An exposed valine, set in a loop between helices, marked the site on chorismate mutase addressed by this 84-residue minibinder. Charged side chains lay close by, and a neighbouring helix offered a mix of hydrophobic and polar surface. All structures and binding effects described here were computed, and none was measured.

Target sequence: MSTIPKAQHCTTMAEVRQHIDALDECIVALVAERSDYMTQAARIKQRADQIVDLERVEFIVARVKAQAARLGAPPEILEATYRAMIDASIVYEQRTFDKIHAAQNQAGVSA

Starting binder: SAEELFRRLRKFFRQVLRMRSPALQEVVARQVRYFLADMARGEFSPKERKEFIKLAKKLVRAFFRQVNAPEMERAVLKEVEAAE

In silico complex, binder last:
Amino acid sequence: MSTIPKAQHCTTMAEVRQHIDALDECIVALVAERSDYMTQAARIKQRADQIVDLERVEFIVARVKAQAARLGAPPEILEATYRAMIDASIVYEQRTFDKIHAAQNQAGVSA
Amino acid sequence: SAEELFRRLRKFFRQVLRMRSPALQEVVARQVRYFLADMARGEFSPKERKEFIKLAKKLVRAFFRQVNAPEMERAVLKEVEAAE
């Protein structure tokens, strides 16, 4: 089980913003890694209509909401964040899919 | 097969209509192009092609009206109609 650090008590907004900025650096790094897996998904999938997968989207959202509830965090923040991130990830995955499969088709024409 | 292409079209649109996301407008437009290309490459009767186009128009209208994107609706419908 992961250890979840609780927020430090702050008395100024400057302290709050400093902690938020540090957390945002970590979040960016994690989202960047997550997006690298979207690149791999685009490589592995054989048809573009496999990219939108509603059943998978709803599984992810349900899982993160349950985890937020267990940690005492507002599940609505996680749902809104993950739905936006997944939508953006689908757009990114399709663009990447198009690039990968266009390059493969060009190489195959000469062979 | 024509049956498989119809199933894929219906499944794709069922999913995006339930997601209701304006962020997916370009995804839908691009996927429609893939479906039209698959129809053109497939061995479908003229009746099957006509039925596919009719269904695609209906689903395209449903999605883009749901996300209030009339300019994109017009552009995508023009592509579907050109494939008739």

In the starting model, binder helix 1 covered that valine, the target's V52, and reached the target's R47, D49 and L54. The binder's following loop and helix 2 lay along the target helix running from D87 to D98, with helix 2 also meeting the target's A48 and D49.

The first trial, Q31K, replaced a helix 2 glutamine that rested against the target's A48 and D49 and hydrogen-bonded to the D49 backbone. Predicted binding was far weaker. No reliable bound arrangement emerged, so it can only be inferred that a long, positive side chain fitted poorly against this stretch of backbone.

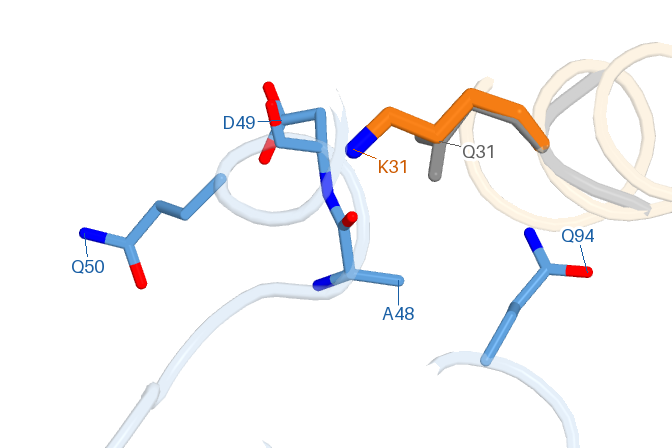
Q31K laid onto the earlier design's pose, with the old side chain in gray, the new one in orange and target residues A48, D49, Q50 and Q94 in blue. Throughout, dashed lines are the polar contacts of just the one model drawn; only those that persist from model to model count as bonds in the text.

L59Q changed a leucine in binder helix 3 that had no consistent contact with the target. The modelled interface improved, and the mutation was carried forward. The glutamine made no lasting contact either, and a hydrogen bond from the binder's V27 backbone to the target's Q94 disappeared. The contacts did not explain the gain.

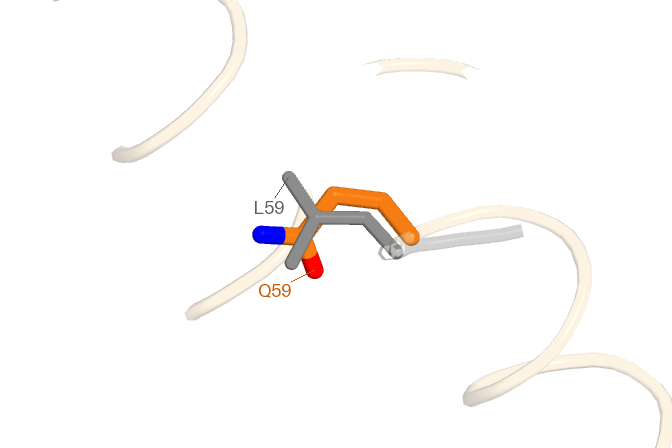
L59Q, with no target residue near enough to be drawn.

L9I altered a leucine in binder helix 1 that also lacked a regular partner on the target. It was predicted to be harmless but brought no advantage, so L9 stayed. Isoleucine likewise remained out of the interface, presumably filling much the same role.

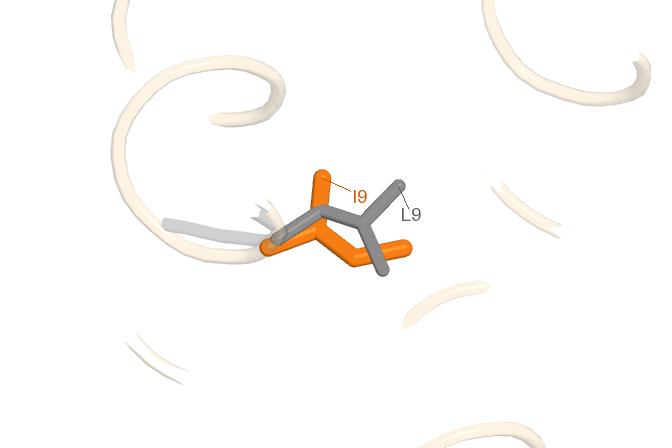
L9I, with no target residue within drawing range.

Q15N shortened a helix 1 glutamine that lay against the target's V52 and L54 and hydrogen-bonded to their backbone. The predicted effect was negative. Asparagine kept only a contact with L54, suggesting that the same amide, on a side chain one carbon shorter, could no longer reach the backbone.

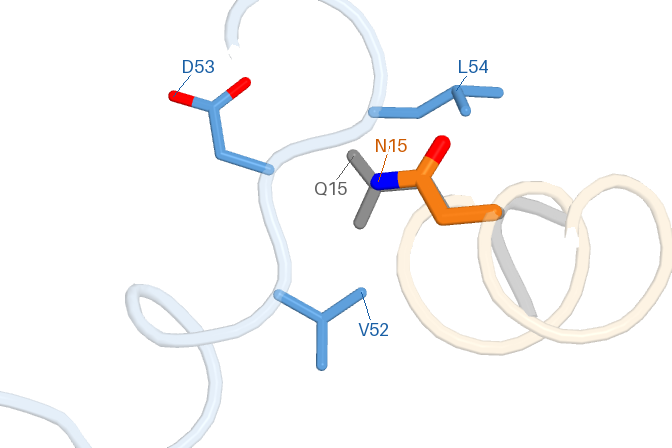
Q15N beside target residues V52, D53 and L54.

In the binder's loop, L24N replaced a leucine that sat against the target's D87 and I90. The modelled interface deteriorated sharply, and the binder could not be placed with confidence. A small polar amide was probably a poor substitute for hydrophobic cover over I90.

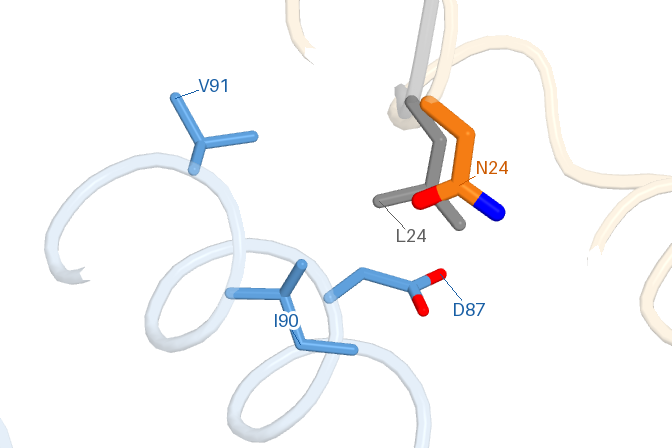
L24N superimposed on the earlier design's pose, near target residues D87, I90 and V91.

L24K exchanged the same leucine, next to the target's D87 and I90, for lysine. This was expected to reduce affinity greatly, and again there was no trustworthy model of the complex. Although lysine could in principle pair with D87, both results pointed to a need for a nonpolar side chain here.

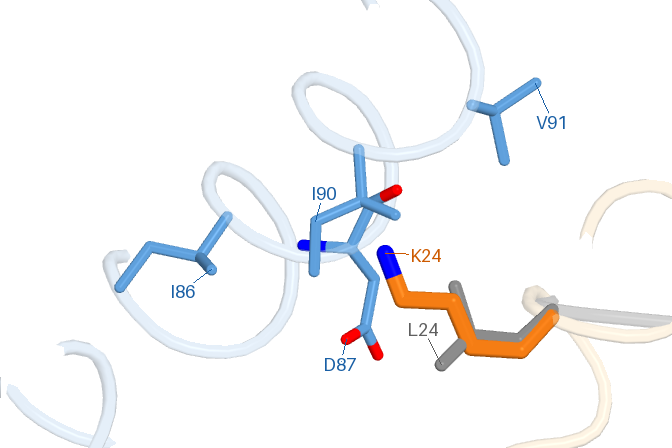
L24K laid onto the earlier design's pose, near target residues I86, D87, I90 and V91.

R30S removed a helix 2 arginine that leaned on the target's Q94 and formed a salt bridge with its D98. Predicted binding was stronger, making L59Q+R30S the best design so far. Serine stayed in contact with Q94 and hydrogen-bonded to both Q94 and D98. A short hydroxyl may have suited these nearby polar groups better than a flexible arginine, whose exposed salt bridge had to compete with water.

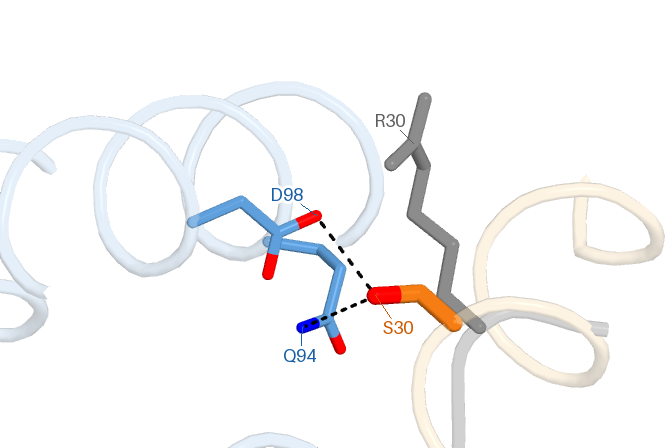
R30S with target residues Q94 and D98.

On that new background, Q15F put an aromatic ring in place of the glutamine bonded to the target backbone at V52 and L54. The mutation was predicted to be harmful. Phenylalanine touched the target's V52, D53 and L54 but made no hydrogen bonds, and the binder's V16 lost contact with V52. Broader packing apparently did not repay those losses.

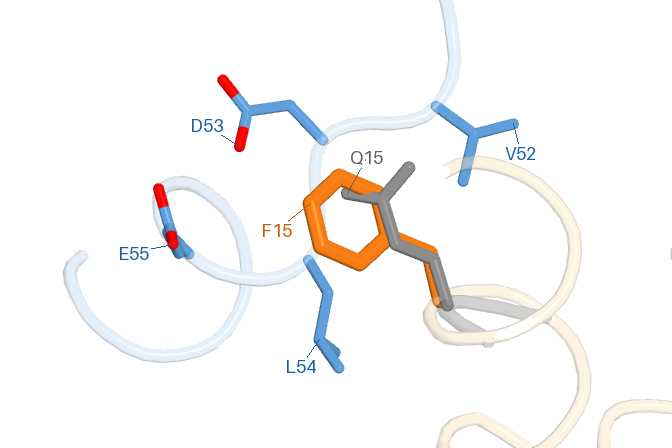
Q15F alongside target residues V52, D53, L54 and E55.

R8Y changed a helix 1 arginine in mixed surroundings: it touched the target's R47 and D49, sitting near the like charge of the former and forming a salt bridge with the latter. The modelled interface deteriorated. Tyrosine still touched both residues, so the salt bridge seemed to be worth more than relief from the repulsion.

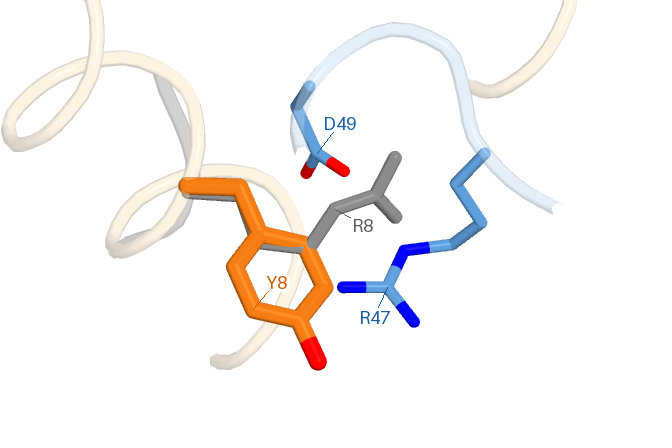
R8Y next to target residues R47 and D49.

In the best design so far, the binder's Q31 hydrogen-bonded to the target's Q94 and to its backbone at A48 and D49. The next trial, Q31I, made this position hydrophobic. Predicted binding was weaker. Isoleucine nestled against the same residues, and the binder's F12 gained a contact with D49, but the polar groups that glutamine had satisfied were probably left without a partner.

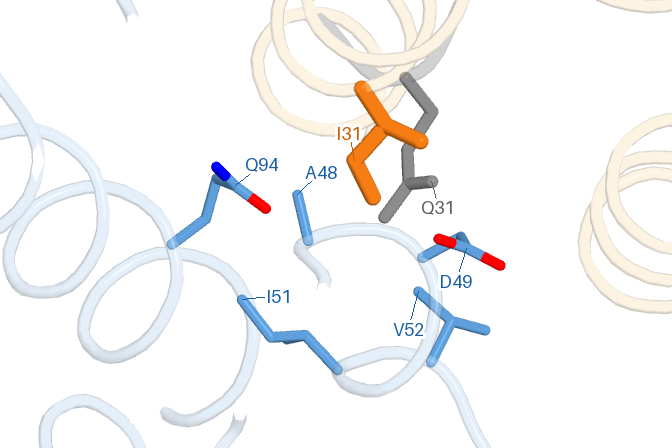
Q31I among target residues A48, D49, I51, V52 and Q94.

Q31E swapped that glutamine, with its bonds to the target's A48, D49 and Q94, for an acid of similar shape. Predicted binding was essentially unchanged, and Q31 was retained. Glutamate contacted A48 and Q94 and kept the hydrogen bond to the D49 backbone, though the binder's S30 lost its bond to Q94. Glutamine-like shape and a backbone bond may have been what set it apart from lysine and isoleucine.

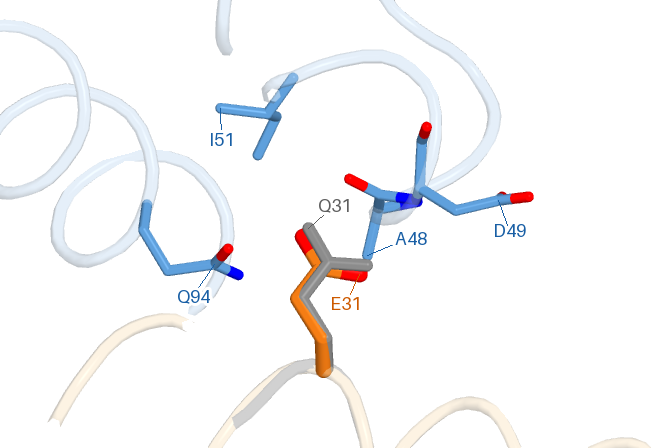
Q31E with target residues A48, D49, I51 and Q94.

V27M lengthened a helix 2 valine seated on the target's I90, V91 and Q94. The predicted effect was strongly negative. Methionine kept I90 and Q94 but gave up V91 and reached the target's V52, while the binder's Q31 gained packing against Q94. The likely reading was that a compact side chain matched this patch of helix better than a long, flexible one.

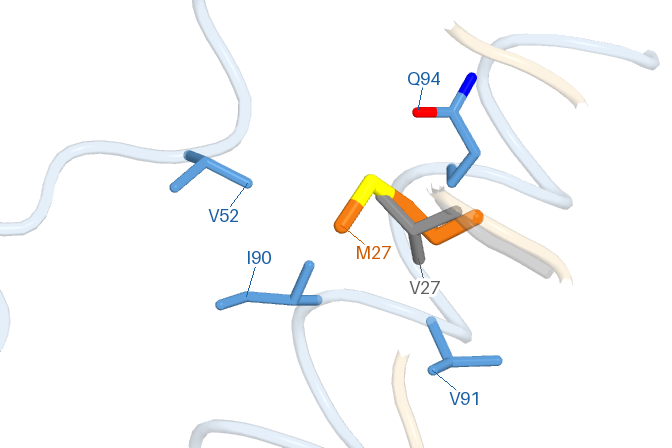
V27M amid target residues V52, I90, V91 and Q94.

Q15M offered a flexible, nonpolar side chain in place of the glutamine that bonded to the target backbone at V52 and L54. It was expected to reduce affinity. Like phenylalanine, methionine lay across the target's V52, D53 and L54 without hydrogen bonding, and the binder's V16 came away from V52. Reach alone thus appeared insufficient without the amide.

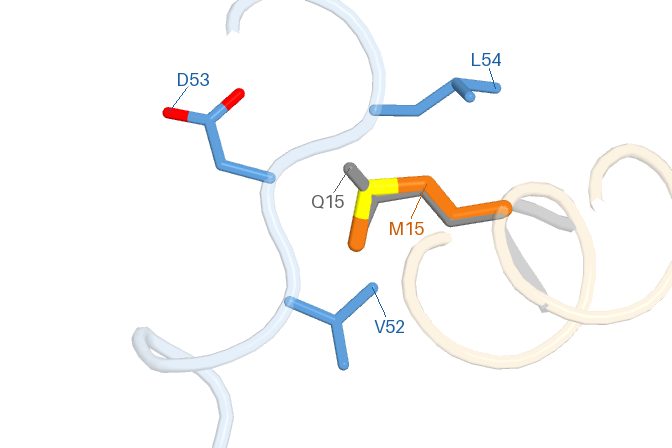
Q15M near target residues V52, D53 and L54.

R8E reversed the charge of the binder arginine that lay near the target's R47 and paired with its D49. Predicted binding fell steeply. Glutamate formed a salt bridge with R47, as did the binder's D38, but the new residue now faced a like charge at D49. The binder also lost the V16 contact with target V52, the F35 contact with target D49 and the S30 bond to target Q94. Trading D49 for R47 seemed to unsettle the wider interface.

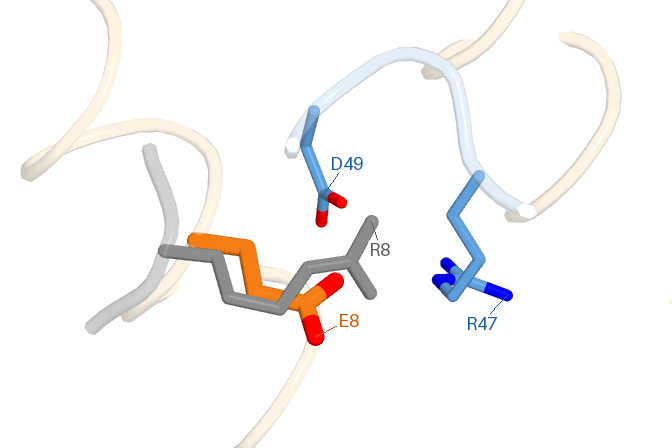
R8E beside target residues R47 and D49.

R8Q placed a neutral amide where that arginine met the target's R47 and D49. This was predicted to be harmful. Glutamine touched D49 without a salt bridge, while the binder's Q31 lost its bond to the D49 backbone and its F35 lost contact with the same aspartate. Every replacement for R8 had given up the ion pair with D49, the most plausible common cause.

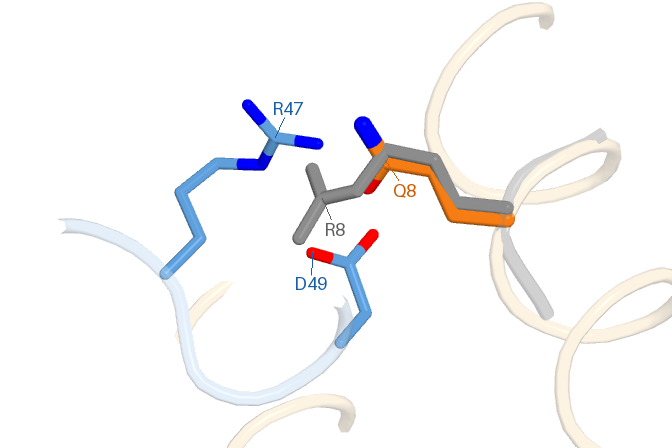
R8Q with target residues R47 and D49.

M19V shortened a helix 1 methionine that rested on the target's L54. The modelled interface deteriorated. Valine only grazed the target's L54 and D87, and probably lacked the length to cover the leucine.

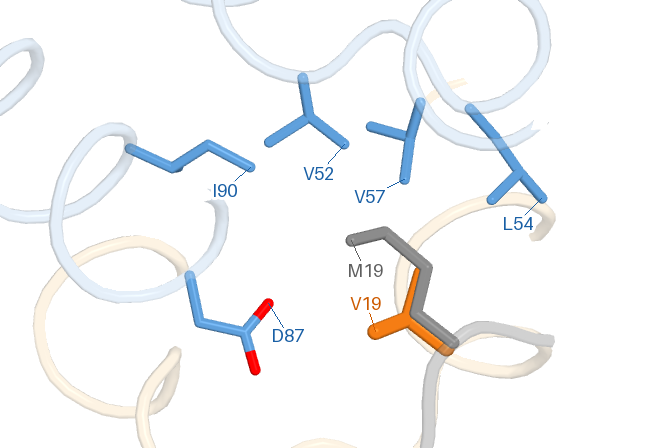
M19V among target residues V52, L54, V57, D87 and I90.

Q15P introduced proline at the helix 1 position that hydrogen-bonded to the target backbone at V52 and L54. Predicted binding was much weaker. Only a contact with L54 remained there. Beyond losing the amide, proline may have distorted the helix, which would account for a heavier penalty than the other substitutions at this position incurred.

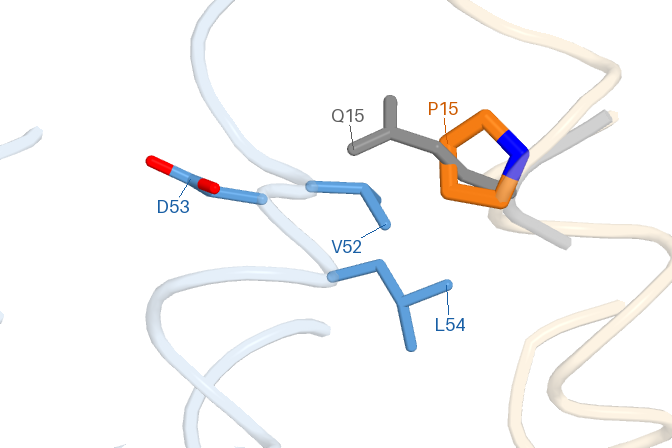
Q15P next to target residues V52, D53 and L54.

The best design overall was L59Q+R30S, with a confidently modelled interface and far stronger predicted binding than the start. Its model also showed a salt bridge between the binder's E26 and the target's R95.

Final binder: SAEELFRRLRKFFRQVLRMRSPALQEVVASQVRYFLADMARGEFSPKERKEFIKLAKKQVRAFFRQVNAPEMERAVLKEVEAAE

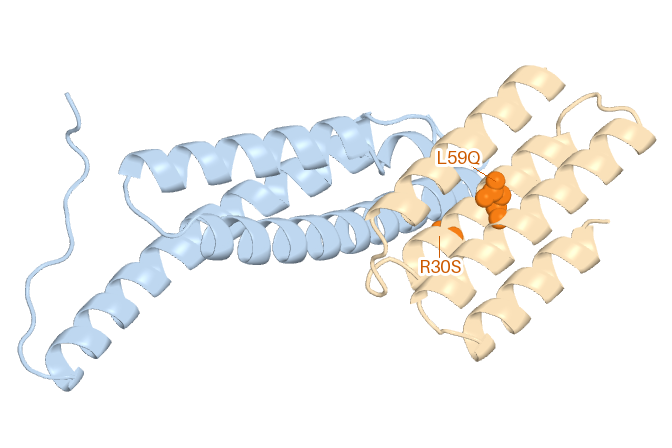
The whole final complex, with the target in pale blue, the binder in pale orange and the side chains changed by L59Q+R30S as orange spheres.

Taken together, the predictions favored a binder that hydrogen-bonded to the target's exposed backbone between A48 and L54. That meant glutamine at binder position 15, where both length and amide seemed to matter, and glutamine or glutamate at 31. They also favored arginine at 8, paired with the target's D49 despite the nearby R47. The preferred hydrophobic residues were methionine at 19 against the target's L54, leucine at 24 against its I90, and compact valine at 27 against its I90 and V91. Serine was preferred to arginine at 30, facing the target's Q94 and D98, and glutamine to leucine at 59, away from the interface. The binder's F12, V16, Y34 and F35 supplied further packing but were never varied.

The predictions argued against replacing the backbone-binding glutamines with hydrophobic side chains, shortening binder positions 15 or 19, or neutralizing position 8. They weighed most heavily against an acid at 8, proline at 15, a polar or charged residue at 24, methionine at 27 and lysine at 31.